# A nanobody against a 4Fe-4S ferredoxin-type domain-containing protein

The nanobody covers a surface of this ferredoxin-type target formed by two helical stretches, nearby loops and the C-terminal strand. All structures and binding effects here come from computation, with no experiments behind them.

Target sequence: MPKKRYKIEYDPQACIGAGPCAAVSPEQWYLDEQRKAHAKGGIKNKATGHEILECDEAELDEHMNAAVSCPVQVIKIFDQETGKQLV

Starting nanobody: EVQLVESGGGLVQAGGFLRLSCELRGSTSERYVDAWFRQAPGKEREFVAGMTKKSYYEEFVKGRFTISRDNAKSTVYLQMSSLKPEDTAIYFCARLGLRPDGGVYRPIAYWGRGTQVTVSS

This is the structural model for those sequences.
Amino acid sequence: MPKKRYKIEYDPQACIGAGPCAAVSPEQWYLDEQRKAHAKGGIKNKATGHEILECDEAELDEHMNAAVSCPVQVIKIFDQETGKQLV
Amino acid sequence: EVQLVESGGGLVQAGGFLRLSCELRGSTSERYVDAWFRQAPGKEREFVAGMTKKSYYEEFVKGRFTISRDNAKSTVYLQMSSLKPEDTAIYFCARLGLRPDGGVYRPIAYWGRGTQVTVSS
């Protein structure tokens, strides 16, 4: 099984609000001590600083809610099956 | 053109309660979060409570504040109880949503102008 259907890419260096991502999606997102949001299980790309994770349909709704709750475009979501960027 | 109008702020003693209202006028979004934020002088705006089909709360207000919605009135409420002086802030309602932009959804936020809540000891 090479990959899960959806890819989440997140830039923690961009302006992040007061933590609504973690509040609206607490099973998938958390705030660290510096009030930066992180997706649980995300892997940091050291060259860009972006955090990447993959998920199935079961988790997509919560990641979509996290993306909605961030007023800047810091969370991107891709459908790897169709190649389409959702967010 | 989405307009949000807050009301219900005021001065209250510690231990008291207030209900904030936010009337939303304008368009609907397929996916959105209705939320309350607050901002004390000299501090950054912070999330307080939000609502989709479920309600979400920051830890510092859990058990004291309740967010709710009346769809018939297009109004979101924040019921505040056991108020503390540290709850003093301007409270803003917001609708956080997605707008289509060239085949991609992009985040967009609509903000109210805020309502002052002052809690005295």
């Amino acid at each position: 099984m090479p990959k899960k259907r959806y890819k989440i890419e997140y830039d923690p260096q961009a302006c992040i609000g007061a933590g609504p991502c973690a509040a609206v999606s607490p099973e998938q997102w958390y705030l660290d001590e510096q009030r930066k949001a992180h997706a649980k299980g995300g892997i940091k790309n050291k060259a860009t600083g972006h955090e990447i994770l993959e998920c199935d349909e079961a988790e997509l709704d919560e990641h979509m809610n996290a993306a909605v709750s961030c007023p800047v475009q810091v969370i991107k979501i891709f459908d790897q099956e169709t190649g389409k960027q959702l967010v | 053109e989405v307009q949000l109008v807050e009301s219900g702020g005021g001065l209250v003693q510690a231990g008291g309660f207030l209900r904030l209202s936010c009337e939303l006028r304008g368009s609907t979004s397929e996916r959105y979060v209705d939320a309350w934020f607050r901002q004390a002088p000299g501090k950054e705006r912070e999330f307080v409570a939000g609502m989709t089909k479920k309600s979400y709360y920051e830890e510092f207000v859990k058990g004291r504040f309740t967010i709710s919605r009346d769809n018939a009135k297009s109004t979101v409420y924040l019921q505040m109880s056991s108020l503390k002086p540290e709850d003093t802030a301007i409270y803003f309602c917001a609708r956080l949503g997605l707008r289509p932009d060239g085949g991609v959804y992009r985040p967009i936020a609509y903000w109210g102008r805020g309502t002052q809540v002052t809690v005295s000891s």

Numbering is sequential along each chain, not by an antibody scheme. Every substitution is in the binder, and each mutant is built on and compared with the running best, initially the starting nanobody.

## 1. S55->T/G97->R/R106->E/P107->K

S55 in CDR2 has no lasting contact. In CDR3, G97 grazes target V68, R106 grazes Q73, and P107 rests on P71 and Q73. The mutant ranks lower. It has no reliable docked position, so the responsible substitution cannot be identified.

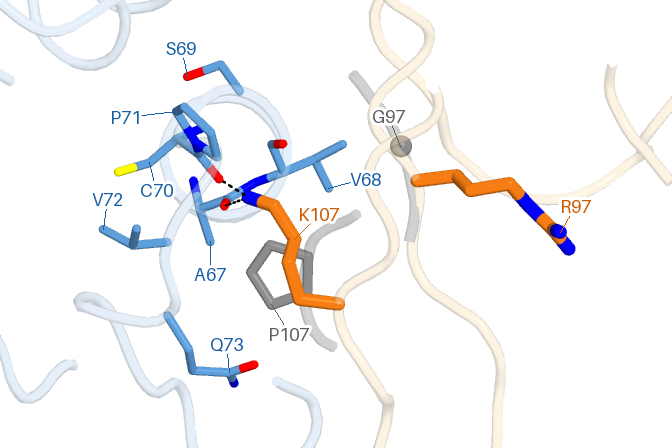
P107->K and G97->R beside target A67 to Q73, with old side chains gray, new ones orange and target residues blue. The close-ups each come from a single predicted structure, whose polar contacts are dashed; only those that persist from model to model count as bonds in the text.

## 2. L96->I/G103->D

In CDR3, L96 lies against the target's helical V68 and S69, while G103 skims Q85. By the model, this mutant is far less likely to bind. Its placement is uncertain. Branching nearer the backbone at 96 or added charge at 103 could be responsible.

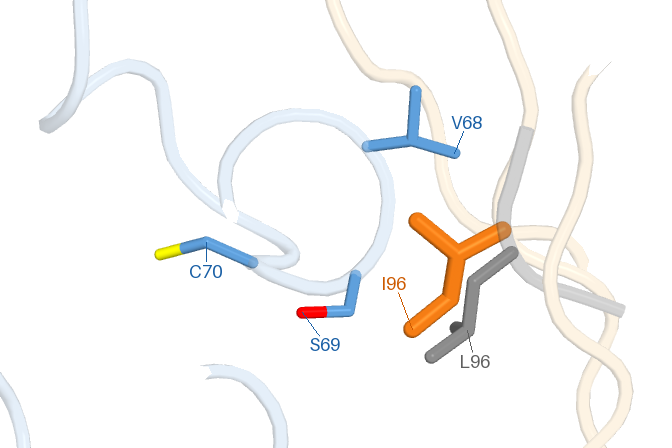
L96->I with target V68, S69 and C70.

## 3. V33->F/G97->L

V33 in CDR1 only just reaches target V24 and V68, and G97 brushes V68. The modelled interface improves, and this becomes the running best. F33 sits against target P20, V24 and S69, whereas L97 remains marginal. Binder F37 and L96 gain target P71, though L96 and V104 give up other contacts. The ring probably fills space valine leaves empty, but neither substitution is tested alone.

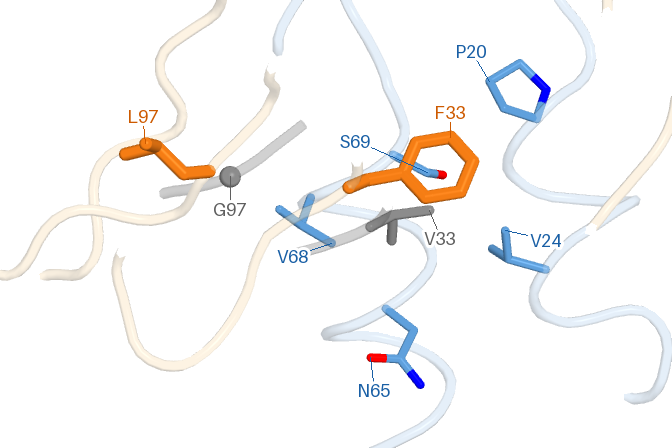
V33->F and G97->L with target P20, V24, V68 and S69.

## 4. Y32->P/P107->I

Y32 in CDR1 lightly touches target V68, and P107 now rests on Q73 and V87. The predicted effect is strongly negative. No dependable complex emerges. Moving proline, which restricts the backbone, into one loop and out of another may reshape both.

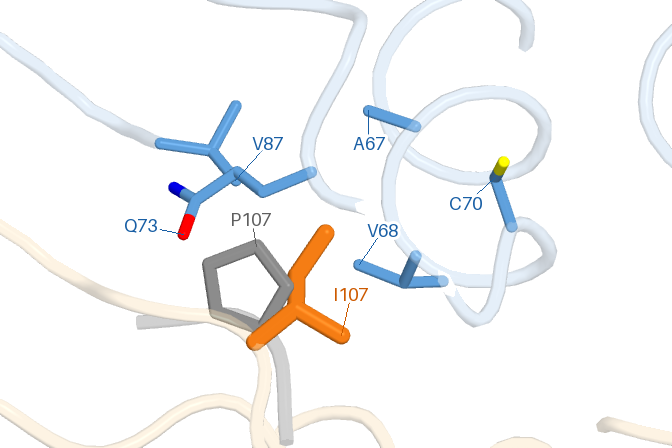
P107->I with target V68, Q73 and V87.

## 5. Y32->A/L98->Y

Y32 is at the edge of target V68, while L98 in CDR3 contacts V68 and V87. This pair comes out far behind in the prediction. The model cannot place it with confidence, leaving open whether the lost ring or the added one matters.

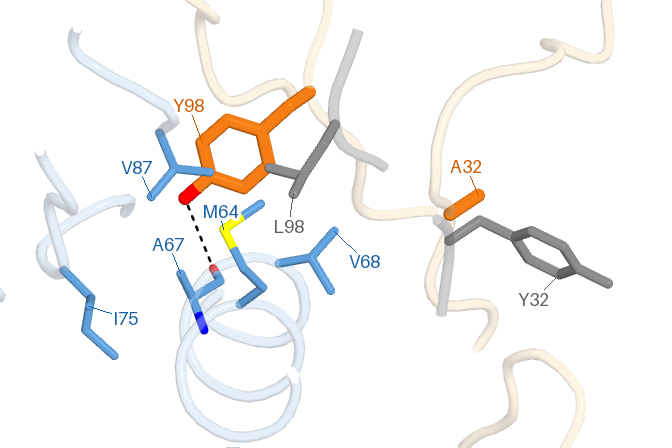
L98->Y and Y32->A with target M64, V68 and V87.

## 6. F33->Y/Y56->N/V104->N/I108->L

F33 contacts target P20, V24 and S69, and Y56 in CDR2 covers A23 and V24. In CDR3, V104 skims Q85 and L86, and I108 skims Q73. The mutant ranks much lower. Its docking is unresolved, but added polarity at three positions may suit these largely nonpolar patches poorly.

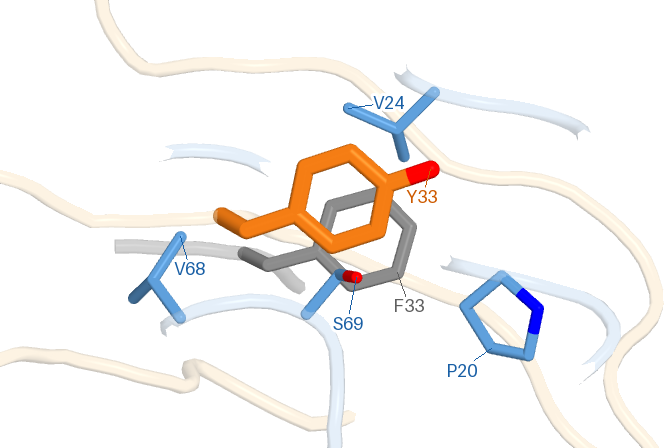
F33->Y with target P20, V24 and S69.

## 7. P100->L/P107->K

P100 in CDR3 makes no consistent contact, and P107 lies on target Q73 and V87. The mutant is more likely to bind, by the model, and becomes the running best. L100 stays off the target. K107 hydrogen-bonds to the backbone of target A67, V68 and C70, lies along V68, P71, V72 and Q73, and bonds to Q73 through its own backbone.

Carbonyls exposed at a helix end suit lysine's positive tip, which plausibly explains the gain, although L100 may contribute. The same lysine appears in mutant 1, so its companions or the background probably matter there.

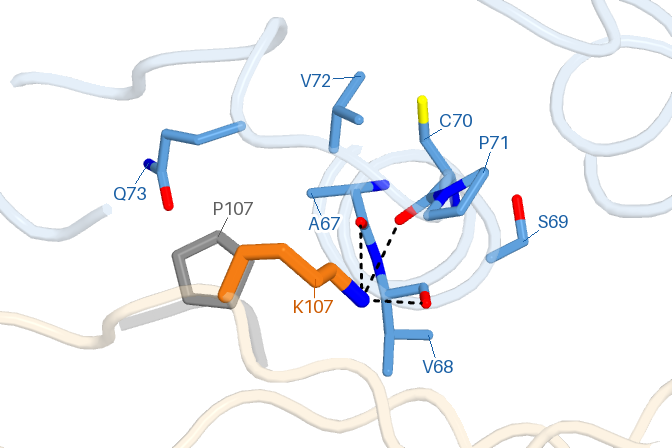
P107->K with target A67, V68, C70 and Q73.

## 8. Y56->R/Y57->F/G103->A/V104->D

Y56 covers target A23 and V24, its neighbour Y57 grazes A23, G103 grazes Q85, and V104 contacts Q85 and V87. The modelled interface deteriorates. R56 loses contact, F57 takes over its patch, and A103 reaches target K84. D104 leaves V87, and binder E58 loses a salt bridge to target R35. Charges seem poor replacements at these two nonpolar contacts.

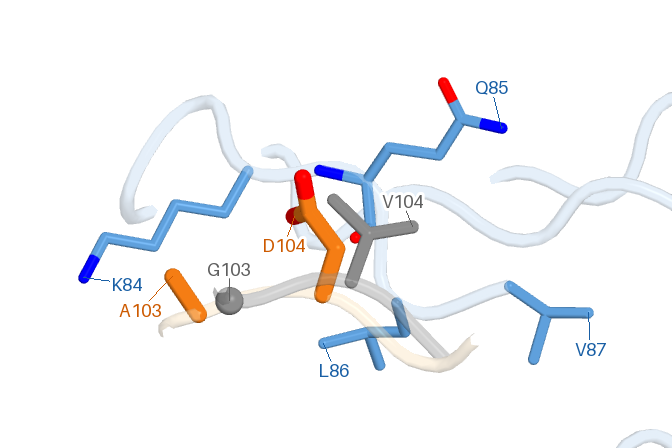
V104->D and G103->A with target K84 to V87.

## 9. Y32->W/Y57->M/L98->G/K107->R

Y32 and Y57 brush target V68 and A23 respectively, L98 contacts V68, and K107 bonds to the helix end. The prediction puts this mutant far behind. W32 and M57 have no stable contacts, and G98 hardly reaches V68. R107 bonds to the backbone of target C70 and P71, but not A67 or V68. Lost packing and shifted hydrogen bonds may both contribute.

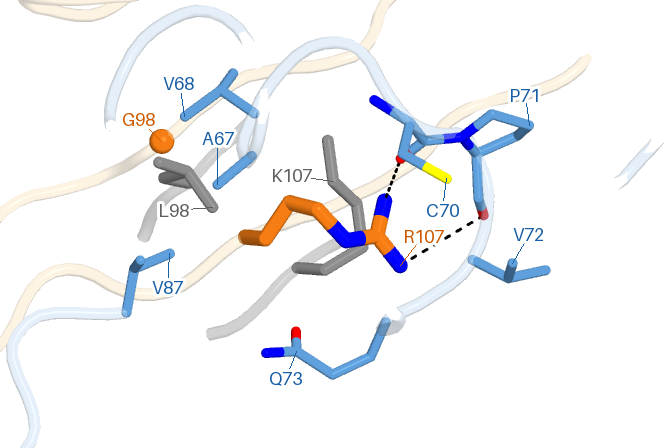
K107->R and L98->G with target V68, C70 and P71.

## 10. F33->G/Y105->F

F33 rests on target V24 and S69. Y105 in CDR3 contacts M64, L86 and V87, with a backbone-to-backbone hydrogen bond to L86. The effect is predicted to be strongly negative. No trustworthy arrangement is found. Losing an entire ring at 33 seems a likelier cause than losing a hydroxyl at 105.

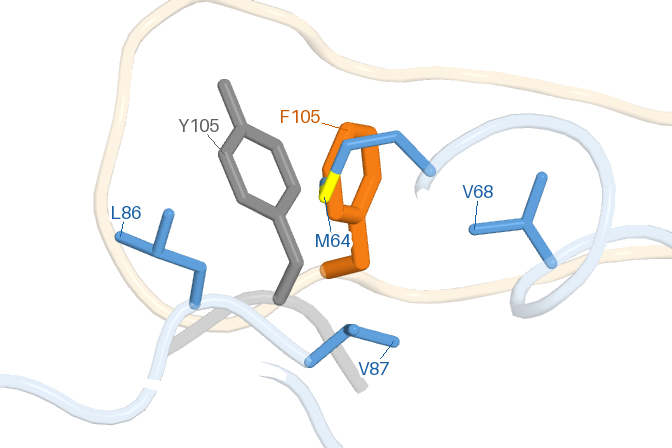
Y105->F with target M64, L86 and V87.

## 11. L98->W/G103->D

L98 leans on target V68, and G103 skims Q85. This mutant ranks lower. W98 spreads over target A67, V68, Q73 and V87 and bonds to the A67 backbone, while D103 makes no lasting contact. However, binder Y105 loses its bond to target L86, and V104 leaves V87. The bulky ring may gain contacts by displacing its neighbours.

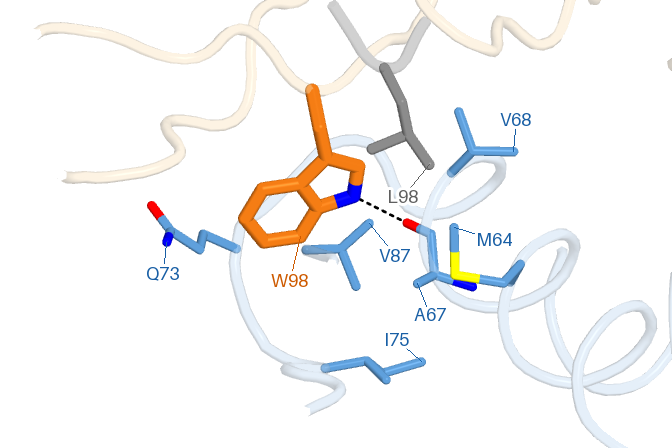
L98->W with target A67, V68, Q73 and V87.

## 12. V104->S/K107->T

V104 contacts target Q85 and V87, while K107 bonds to the backbone of A67, V68 and C70. The model finds binding less likely. S104 retains only Q85, T107 keeps A67 alone of those three partners, and binder Y105 loses its bond to target L86. Both replacements are probably too small for their sites.

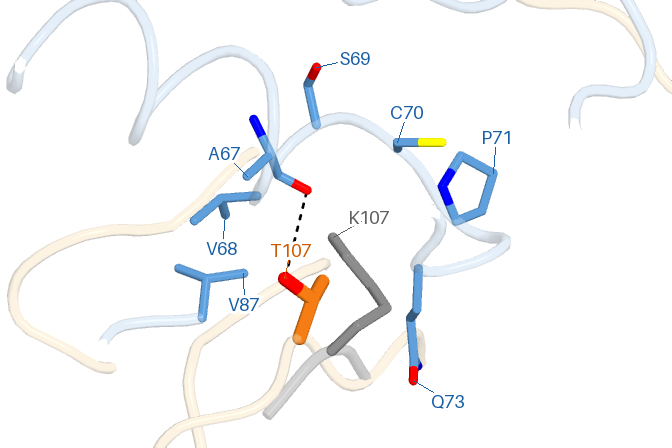
K107->T with target A67, V68, C70 and Q73.

## 13. L96->D/K107->S

L96 sits on target S69 and P71, close to where K107 meets the helix end. The modelled interface deteriorates sharply. D96 lies against target V68 and P71, and S107 keeps only the bonds to C70 and Q73. A carboxylate in nonpolar surroundings is probably costly, and serine lacks lysine's reach.

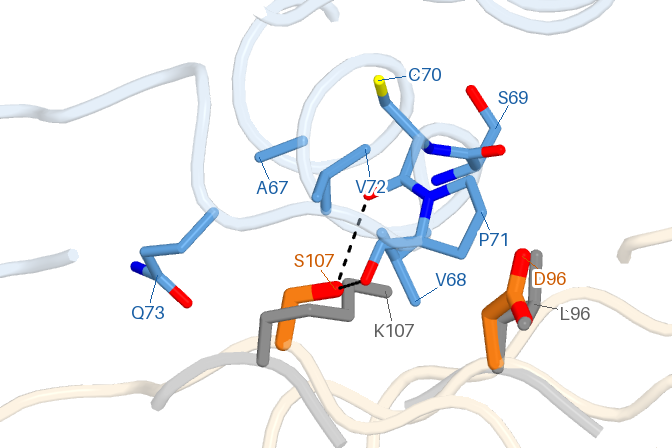
K107->S and L96->D with target V68, C70, P71 and Q73.

## 14. R31->N/Y57->F/Y105->R/R106->Y

R31 in CDR1 forms a salt bridge with target D61, bonds to N65 and contacts M64 and V68. Y57 grazes A23, Y105 covers M64, L86 and V87, and R106 grazes Q73. The mutant ranks far lower. N31 merely brushes target V68, and F57 again replaces Y56 on A23 and V24. R105 keeps the backbone bond to target L86 but no longer packs against it, and Y106 stays peripheral. Losing R31's network is a plausible major cost.

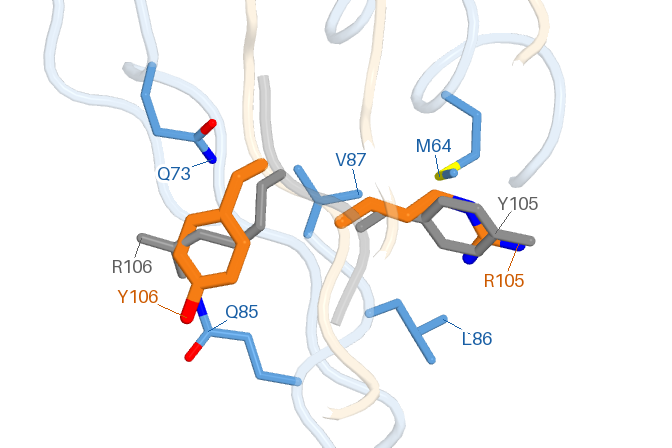
Y105->R and R106->Y with target M64, Q73, L86 and V87.

## 15. T52->N/D101->I/V104->I/Y105->F

T52 in CDR2 and D101 in CDR3 have no consistent contacts. V104 and Y105 line the target's Q85 to V87 strand, with Y105 also reaching M64. The mutant comes out ahead in the prediction and becomes the running best. All four positions keep their contact pattern, so contacts do not explain the gain; greater hydrophobicity along the strand may help. That F105 is accommodated here points further to G33 in mutant 10.

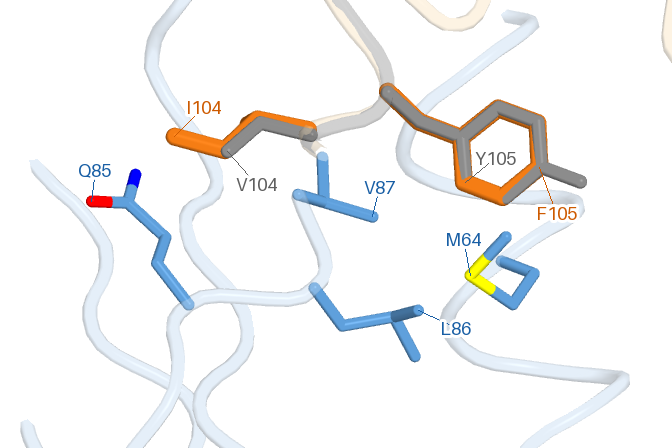
Y105->F and V104->I with target M64, Q85, L86 and V87.

## 16. F33->R/I104->L

F33 lies on target V24 and S69, and I104 on Q85 and V87. Binding is much less likely, by the model. R33 bonds to target N65 and contacts V68 and S69, but leaves V24. L104 keeps its partners and adds L86. Trading a nonpolar ring for a charge at 33 is the likelier cause.

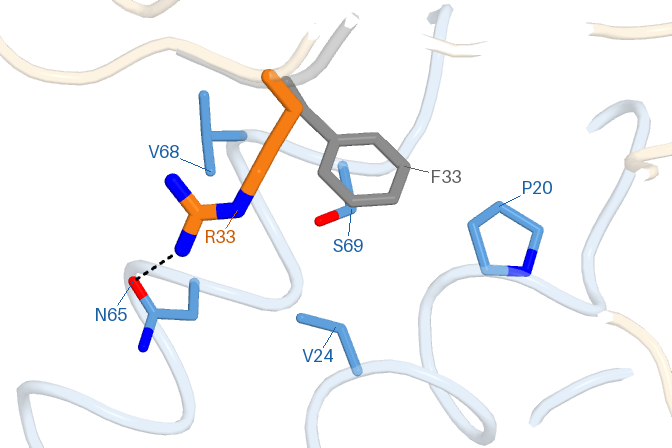
F33->R with target V24, N65, V68 and S69.

## 17. I104->V/K107->P

I104 contacts target Q85 and V87, and K107 bonds to V68, C70 and Q73. The predicted effect is negative. V104 keeps both partners, while P107 rests on target Q73 and V87 without hydrogen bonds. Proline has neither a charged tip nor a backbone NH, which supports the inferred role of lysine.

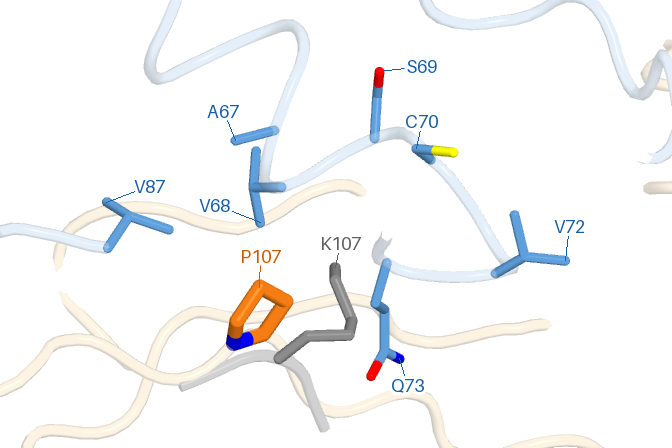
K107->P with target V68, C70, Q73 and V87.

## What the predictions favor

The overall best is mutant 15, carrying V33->F/T52->N/G97->L/P100->L/D101->I/V104->I/Y105->F/P107->K. It ranks far higher than the start, and its predicted interface is moderately confident.

Final nanobody: EVQLVESGGGLVQAGGFLRLSCELRGSTSERYFDAWFRQAPGKEREFVAGMNKKSYYEEFVKGRFTISRDNAKSTVYLQMSSLKPEDTAIYFCARLLLRLIGGIFRKIAYWGRGTQVTVSS

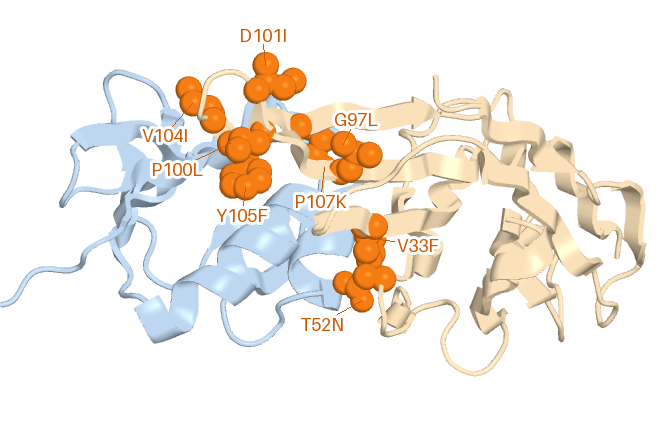
The final complex, with the target pale blue, the binder pale orange and side chains that differ from the start as orange spheres.

The predictions favor mostly nonpolar coverage with well-placed charges. Binder F33 and Y56 supply rings over target V24, framework F37, F47 and W111 cover P20 and P71, and L96 and L98 supply medium-sized aliphatic chains at S69 and V68. The target's terminal strand suits a hydrophobic residue at binder position 104 and a ring at 105, whose backbone pairs with target L86. Among the charges, binder R31 meets target D61, E58 meets target R35, and K107 reaches the backbone carbonyls at the helix end.

Because substitutions come in groups, individual credit remains an inference. On that basis, the predictions argue against charged or tiny replacements at the nonpolar contacts, large rings at binder position 98, and shortening R31 or K107.